# Side-chain substitutions in an antibody Fv directed at a bacterial AMMECR1 domain-containing protein

Target, a bacterial AMMECR1 domain-containing protein: MKNNKITKLARQAIVKYISQGEQLKVNLAELPEILHKSAGVFVTIKKANKLRGCMGTFKPVQENAAEEIVSNAITAAENDPRFPALEKEELSEITVSVDLLSAAELVTEQAELDPGKYGVLVKGGHQSGLLLPDLSGINSVEEQLKVAKRKAGLTEEAVVEIYRFTVQRFSEDE

Starting Fv: VH: EVQLVESGGGLVQPGGSLRLSCAASGFSLLIYPIHWVRQAPGKGLEWVASIDAPMVASYYADSVKGRFTISADTSKNTAYLQMNSLRAEDTAVYYCARFQGPYGRYFGYWGQGTLVTVSS VL: DIQMTQSPSSLSASVGDRVTITCRASQSISSYLAWYQQKPGKAPKLLIYSADKLQSGVPSRFSGSRSGTDFTLTISSLQPEDFATYYCQQYYEYPLTFGQGTKVEIK

Here is the predicted structure of the unmutated complex.
């Protein structure tokens, strides 16, 4: 089905890099318009319904989301510090998903947060922590902020700037 | 030209602290992670810590976890290694390093190194 | 953690000799292995990546190979500037780990 070109792009990037050591070249004319704009992108790889790799950029560093997907897909496969590099033999056993992130919005009240709908970025000085929305086991704003601060290396009492964002998720899941 | 310049090494007593700096040029910390690798005198190489500023992530070797903190100031294109509760076994030349490319976890670029000596 | 075991710890050879250095991983690491050269007082220099791919600017007398978890760095004809210590490094997973080094000395 061609209606999930976004995850197809991510998979093609992974396969080309692992098989040939080459970065997939993007042809924007063949890709949906949502990918023509710059956006933060996270790519998630699962194997047997368990996390196998997940990497991304909150603040985009590429000219458009298509290039961001290609780069982050390869990084999720090769450079996630929690996992070994993805092996060629695993390619038939994985599923891929892509999150396109909205621009971050400064939050002035906790009522503007919702862990099911919004991810959060907390900033304290040069330390930052990010948590995606709709994560299993994160059921309250309090827990969402606590985990984000912990990821930033901040105490629960730290005074932080809080930003919210939404994601548009594309999955290979059928 | 990719360049990495370490500074901040010196002599410190056990239990003391030092902060190392790695000034990067020729590339952006917004794109490439920075790593610290150390080498004790007459010994091999040991990966110590990494910071990936764009992915908001840092990670550490078990030998330094809880004592060392890696950070980055992307506006100055500079990474830091804050070393606390120093021990004699932390004595080493500390290299700032970067991977060769955006993928693959092998080091193509190294600074000159800065010596940290932990001694009474 | 993946341990990388190099052998020999040191060797002496003459200019023109074929030199072989071996590195063994404690588990499968696929081809995620790099080789470095380090001269006294200098930072390491990347020689080989992906077990057998030569880094740009490295002389063709250097080559790498893999057999299972055993990896080999070969210098086909040792030159005077090849006096150094050589390290392997796995990059299959964190922590990134290095072999203990092989010192190459001229007779």
């Amino acid at each position: 089905m061609k209606n999930n070109k976004i995850t197809k792009l991510a998979r093609q990037a992974i396969v080309k890099y692992i098989s040939q050591g080459e970065q997939l070249k993007v042809n924007l004319a063949e890709l949906p318009e949502i990918l023509h704009k710059s956006a933060g992108v996270f790519v998630t790889i699962k194997k047997a319904n368990k996390l196998r790799g997940c990497m991304g950029t909150f603040k985009p560093v590429q000219e458009n989301a298509a290039e961001e997907i290609v780069s982050n897909a390869i990084t999720a496969a090769e450079n996630d510090p929690r996992f070994p590099a993805l092996e060629k033999e695993e390619l038939s056993e994985i599923t891929v998903s892509v999150d396109l992130l909205s621009a971050a919005e400064l939050v002035t009240e906790q009522a503007e947060l919702d862990p099911g709908k919004y991810g959060v970025l907390v900033k304290g000085g040069h330390q930052s922590g990010l948590l995606l929305p709709d994560l299993s086991g994160i059921n309250s704003v309090e827990e969402q902020l606590k985990v984000a601060k912990r990821k930033a290396g901040l105490t629960e009492e730290a005074v932080v700037e809080i930003y919210r964002f939404t994601v548009q998720r594309f999955s290979e899941d059928e | 030209e990719v360049q990495l310049v370490e500074s901040g090494g010196g002599l410190v007593q056990p239990g003391g602290s030092l902060r190392l700096s790695c000034a990067a040029s020729g590339f952006s910390l917004l794109i490439y992670p920075i790593h610290w690798v150390r080498q004790a005198p007459g010994k091999g190489l040991e990966w110590v810590a990494s910071i990936d500023a764009p992915m908001v992530a840092s990670y550490y070797a078990d030998s330094v976890k809880g004592r060392f903190t890696i950070s980055a100031d992307t506006s100055k294109n500079t990474a830091y290694l804050q070393m606390n509760s120093l021990r004699a076994e932390d004595t080493a030349v500390y290299y700032c390093a970067r991977f060769q490319g955006p993928y693959g976890r092998y080091f193509g670029y190294w600074g000159q190194g800065t010596l940290v000596t932990v001694s009474s | 953690d993946i341990q990388m075991t190099q052998s020999p710890s040191s060797l002496s050879a003459s200019v023109g000799d074929r030199v072989t250095i071996t590195c063994r991983a404690s588990q499968s690491i696929s081809s995620y292995l790099a080789w470095y050269q380090q001269k006294p007082g200098k930072a390491p220099k990347l020689l080989i990546y992906s077990a057998d791919k030569l880094q740009s600017g490295v002389p063709s007398r250097f080559s790498g190979s893999r057999s299972g978890t055993d990896f080999t760095l070969t210098i086909s004809s040792l030159q005077p500037e090849d006096f150094a210590t050589y390290y392997c490094q796995q990059y299959y997973e964190y922590p990134l780990t290095f072999g203990q080094g092989t010192k190459v000395e001229i007779k």

Heavy- and light-chain residues carry the prefixes H: and L:, and unprefixed residues belong to the target. Numbering is sequential along each chain. All structures and binding effects were computed, and however plausible, none was measured.

In the starting model, CDR-H3 met a helical surface around Tyr17, Ser71, Ile74 and Asn79. The light chain covered Glu78 and the loop from Pro81 to Glu87, while CDR-H2 lay against strand residues Met55 to Thr57, Ser128 and Gly129.

## 1. L:Tyr32Trp/L:Tyr94Phe

L:Tyr32Trp/L:Tyr94Phe was predicted to be very harmful. In CDR-L1, L:Tyr32 had rested against Glu78 and Ala85 and hydrogen-bonded to Glu78 and the Leu86 backbone. In CDR-L3, L:Tyr94 had touched Pro81. Both substitutions removed a hydroxyl, but the variant could not be placed reliably, leaving the cause unresolved.

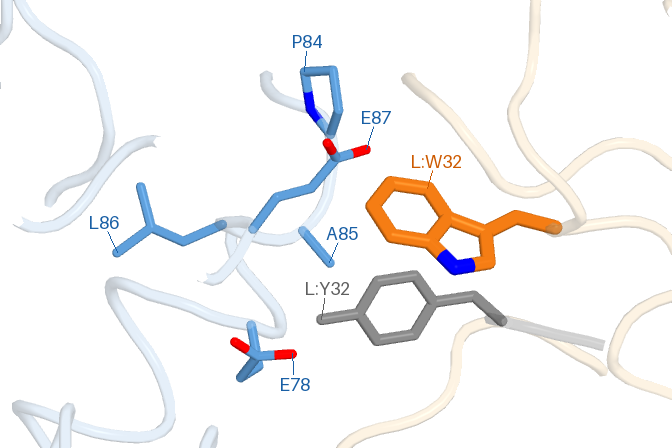
L:Tyr32Trp is shown near Glu78, Ala85 and Leu86, with the old side chain gray, the new one orange and target residues blue. Here and below, any dashes link polar atoms that lie close in one sampled model; a bond that most other predictions lack is treated as absent in the text.

## 2. H:Gly104Lys/L:Tyr32Phe

Predicted affinity was much lower with H:Gly104Lys/L:Tyr32Phe, and no dependable binding mode emerged. The backbone of H:Gly104 in CDR-H3 had hydrogen-bonded to Asn79. Lysine added a long, charged side chain there, while phenylalanine lacked the hydroxyl available to L:Tyr32 for hydrogen bonding. Either could have been responsible.

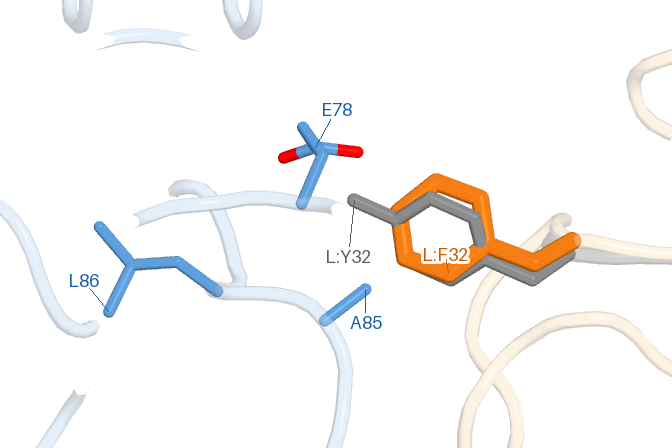
L:Tyr32Phe is laid onto the earlier design's pose beside Glu78, Ala85 and Leu86.

## 3. H:Tyr103Leu

H:Tyr103Leu was expected to hurt binding severely. This CDR-H3 tyrosine had nestled among Tyr17, Gln23, Ser71 and Ile74, hydrogen-bonding to Gln23 and Ser71. The leucine variant had no trustworthy pose, suggesting that hydrophobicity alone could not replace a ring with a polar tip.

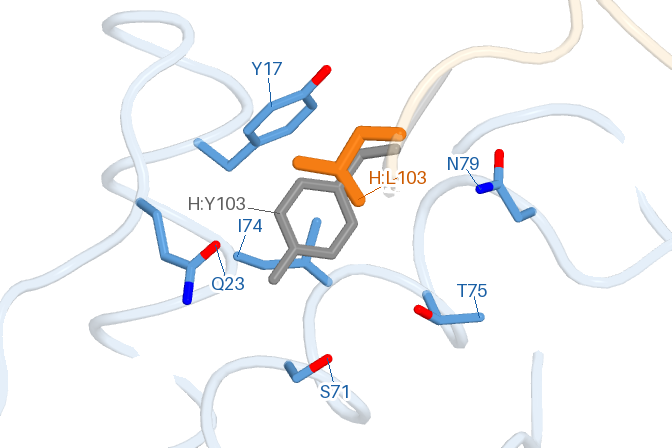
H:Tyr103Leu is shown with Tyr17, Gln23, Ser71 and Ile74.

## 4. H:Arg105Ala/L:Tyr94Arg

The predicted effect of H:Arg105Ala/L:Tyr94Arg was strongly negative. H:Arg105 in CDR-H3 had lain against Asn79 and hydrogen-bonded to the backbone of Glu78 and Asp80, which an alanine side chain cannot do. The second substitution replaced the ring beside Pro81 with a flexible, charged group. The complex was too uncertain to show which mattered more.

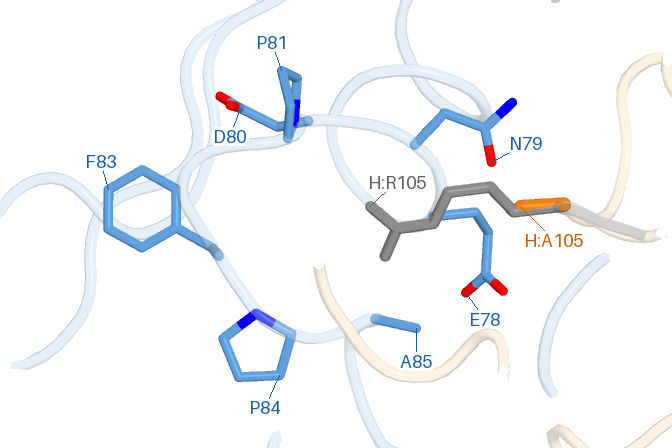
H:Arg105Ala is overlaid on the earlier design's pose near Glu78, Asn79 and Asp80.

## 5. H:Tyr103Ser

H:Tyr103Ser also gave much lower predicted affinity, with no credible pose. Serine retained a hydroxyl, but was probably too short to reach Gln23 and Ser71 or to cover Tyr17 and Ile74.

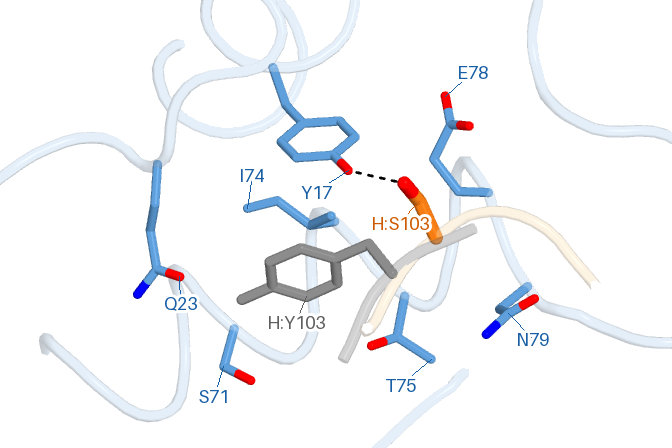
H:Tyr103Ser is shown among Tyr17, Gln23, Ser71 and Ile74.

## 6. H:Val56Asn/H:Tyr103Ser

H:Val56Asn/H:Tyr103Ser was predicted to be highly harmful, and its placement was unreliable. H:Val56 in CDR-H2 had sat against Ser128 and Gly129, and asparagine made this position polar. Because the serine substitution had been so damaging alone, the trial said little about asparagine.

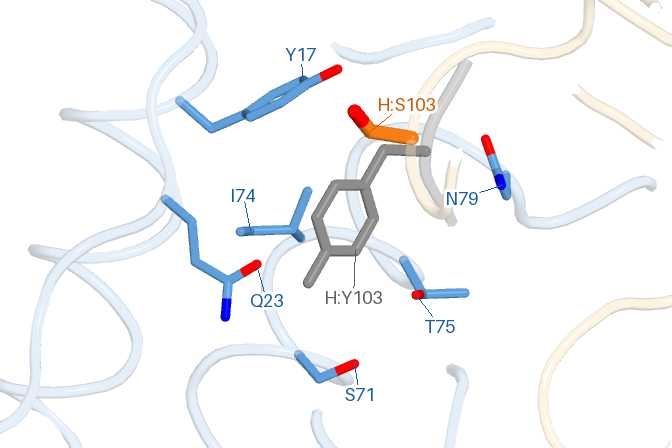
H:Tyr103Ser is superimposed on the earlier design's pose near Tyr17, Gln23, Ser71 and Ile74.

## 7. H:Pro102Thr/L:Tyr32Phe

For H:Pro102Thr/L:Tyr32Phe, the predicted effect was sharply negative. H:Pro102 had formed a backbone hydrogen bond to Asn79, and threonine may have loosened CDR-H3. Phenylalanine again removed the hydroxyl near Glu78. With no convincing pose, neither explanation could be checked, and the starting Fv remained the best design so far.

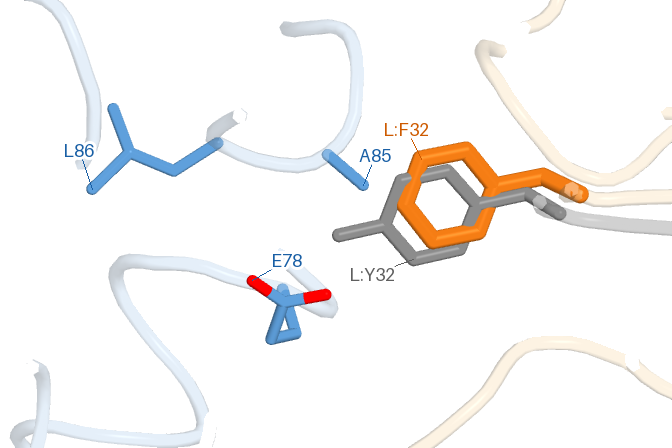
L:Tyr32Phe is shown beside Glu78, Ala85 and Leu86.

## 8. H:Pro54Gly/L:Tyr32Arg

H:Pro54Gly/L:Tyr32Arg was expected to help greatly, and became the best design so far. L:Arg32 formed a salt bridge with Glu78 while preserving the Ala85 contact and the hydrogen bond to the Leu86 backbone. In CDR-H2, H:Pro54 had pressed against Thr57, whereas glycine only grazed Gly56, Thr57 and Phe58. H:Tyr103 also gained contact with Thr75. Charge pairing and a freer backbone were both plausible contributors, but were not tested separately.

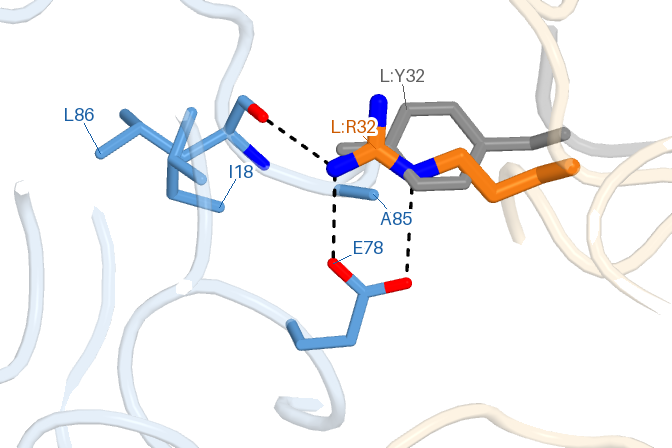
L:Tyr32Arg is shown with Glu78, Ala85 and Leu86.

## 9. H:Met55Ala/H:Gly104Val

Predicted affinity was higher with H:Met55Ala/H:Gly104Val, and both substitutions were carried forward. H:Met55 had contacted Phe42, Met55 and Gly56, while alanine instead made a backbone-to-backbone hydrogen bond with Gly56. H:Val104 only brushed Tyr17 and Asn79, without the glycine's hydrogen bond in this model.

Elsewhere, framework residues H:Ala72 and H:Tyr80 engaged His126, and H:Arg105 gained a hydrogen bond to Asn79. H:Tyr103 lost Thr75, and L:Arg32 lost Ala85 and Leu86. The gain may therefore have reflected a reseating of the Fv, which could not be assigned to either substitution.

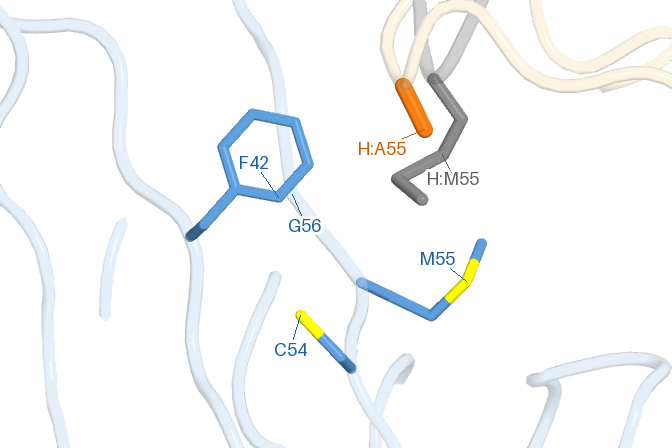
H:Met55Ala is shown near the target's Phe42, Met55 and Gly56.

## 10. H:Val56Phe

H:Val56Phe was expected to hurt considerably. Phenylalanine touched the same residues as valine had in the best design so far: Phe58, Leu121, Ser128, Gly129 and Leu130. However, the neighboring hydrogen bond between H:Ala55 and Gly56 disappeared. The larger ring probably displaced CDR-H2 from the strand without finding new partners.

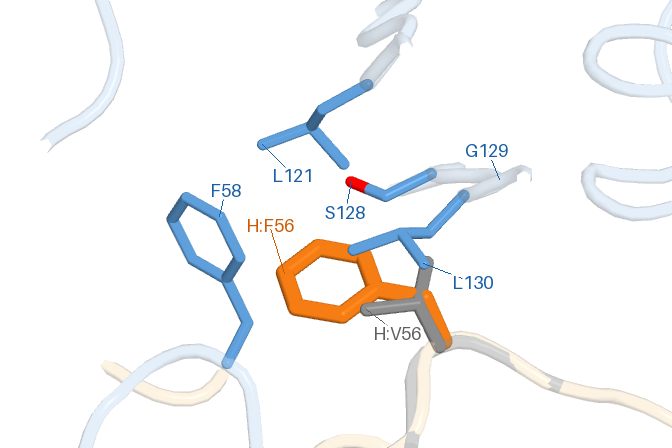
H:Val56Phe is shown with Phe58, Leu121, Ser128, Gly129 and Leu130.

## 11. H:Ala55Met/H:Tyr103Gly

The predicted effect of H:Ala55Met/H:Tyr103Gly was strongly negative. The restored methionine contacted Phe42 and Met55 and kept the backbone bond to Gly56. Glycine gave up the tyrosine's packing and hydrogen bonds, making only marginal contact with Tyr17 and Glu78. Given trials 3 and 5, this was the likelier cause. Added contacts from H:Phe99 to Asn79 and from L:Arg32 to Ala85 did not compensate.

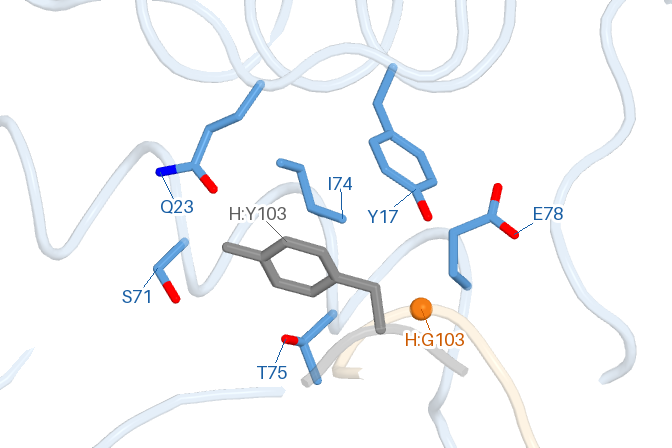
H:Tyr103Gly is shown near Tyr17, Gln23, Ser71, Ile74 and Glu78.

## 12. H:Phe99Leu/H:Tyr103Pro

H:Phe99Leu/H:Tyr103Pro left predicted affinity far lower. At CDR-H3 position H:99, both side chains merely skimmed Asn79. Proline kept contact with Tyr17 and Ile74 but lost Gln23 and Ser71, suggesting again that nonpolar contact was insufficient there. The decline came despite L:Arg32 gaining contact with Ala85 and a salt bridge to Glu87.

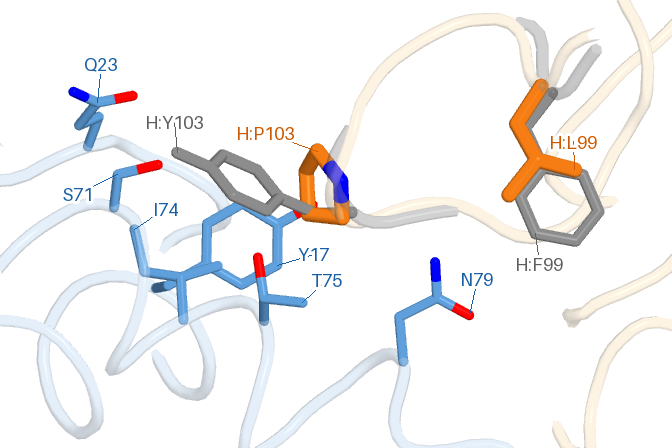
H:Phe99Leu/H:Tyr103Pro is shown with Tyr17, Gln23, Ser71, Ile74 and Asn79.

## 13. H:Asp52Asn

H:Asp52Asn was predicted to be helpful and gave the new best design so far. This CDR-H2 aspartate had scarcely reached Met55, whereas asparagine packed against it. The two side chains are similar in size, so the benefit probably came from removing a charge beside the nonpolar methionine.

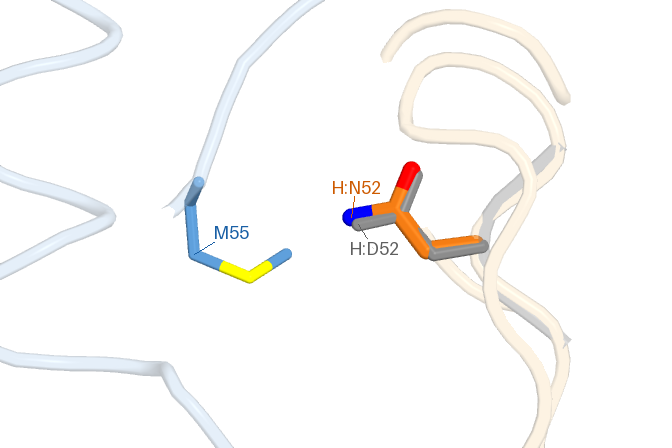
H:Asp52Asn is shown beside the target's Met55.

## 14. H:Ile31Met

H:Ile31Met was predicted to be harmless but offered no clear gain, and was not retained. Both side chains at this CDR-H1 position rested against Val61, a contact that apparently tolerated either hydrophobic shape.

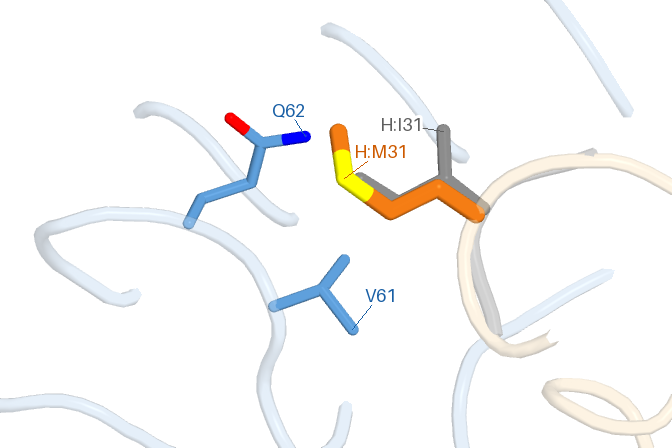
H:Ile31Met is shown near Val61 and Gln62.

## 15. H:Gly54Ala/H:Tyr103Pro

H:Gly54Ala/H:Tyr103Pro was expected to hurt substantially. Alanine kept the backbone hydrogen bond that H:Gly54 by then made with Phe58, and added contact with Thr57. Proline again retained Tyr17 and Ile74 but lost the bonds to Gln23 and Ser71. The light chain gained contacts along Pro84 to Leu86, while the heavy chain lost those from H:Leu30 to Val61, H:Ala55 to Gly56 and H:Ser71 to Gln127. Removing the tyrosine was probably the main cost, although alanine was not tested alone.

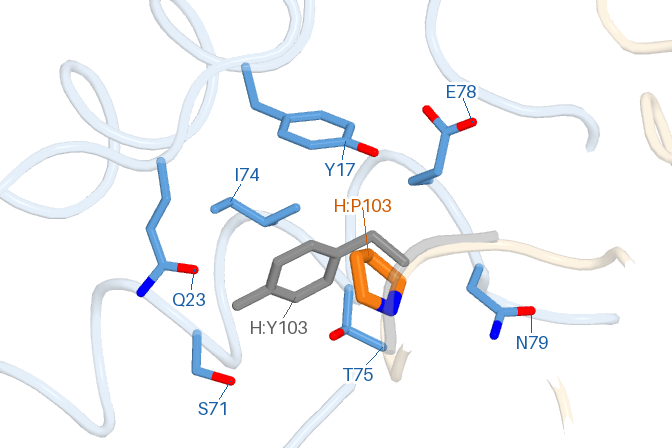
H:Tyr103Pro is shown among Tyr17, Gln23, Ser71 and Ile74.

## Final design and preferences of the target

The best design overall came from trial 13 and carried H:Asp52Asn/H:Pro54Gly/H:Met55Ala/H:Gly104Val/L:Tyr32Arg. Its predicted affinity was much higher than that of the starting Fv, and its interface was modelled with confidence.

Final Fv: VH: EVQLVESGGGLVQPGGSLRLSCAASGFSLLIYPIHWVRQAPGKGLEWVASINAGAVASYYADSVKGRFTISADTSKNTAYLQMNSLRAEDTAVYYCARFQGPYVRYFGYWGQGTLVTVSS VL: DIQMTQSPSSLSASVGDRVTITCRASQSISSRLAWYQQKPGKAPKLLIYSADKLQSGVPSRFSGSRSGTDFTLTISSLQPEDFATYYCQQYYEYPLTFGQGTKVEIK

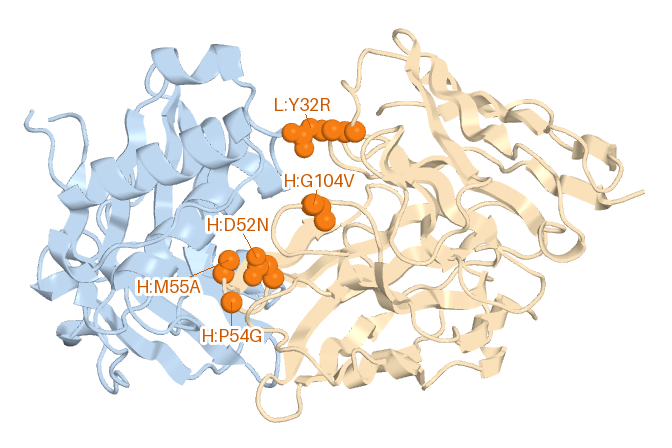
The final complex is shown with the target pale blue, the binder pale orange and the side chains that differ from the start as orange spheres.

The predictions most consistently favored tyrosine at H:103, with a ring to cover Tyr17 and Ile74 and a hydroxyl to reach Gln23 and Ser71. Beside it, the final model had H:Val104 bonded through its backbone to Asn79, and H:Arg105 bonded to Asn79 and the backbone of Glu78, Asp80 and Phe83. Arginine at L:32 paired its charge with Glu78. Support for these last three residues came only from paired substitutions.

In CDR-H2, the predictions favored neutral asparagine at H:52 and compact valine at H:56. Small residues at H:54 and H:55, each introduced with another substitution, made backbone bonds to Phe58 and Gly56. Hydrophobic CDR-H1 residues against Val61, heavy-chain framework against His126 and Gln127, and tyrosines against Pro81 and Pro84 completed the interface.

The clearest changes to avoid were loss of H:Tyr103, phenylalanine at H:56 and a return to aspartate at H:52. Phenylalanine or tryptophan at L:32, and replacement of H:Arg105 or L:Tyr94, appeared only in disfavored pairs and called for caution on weaker evidence.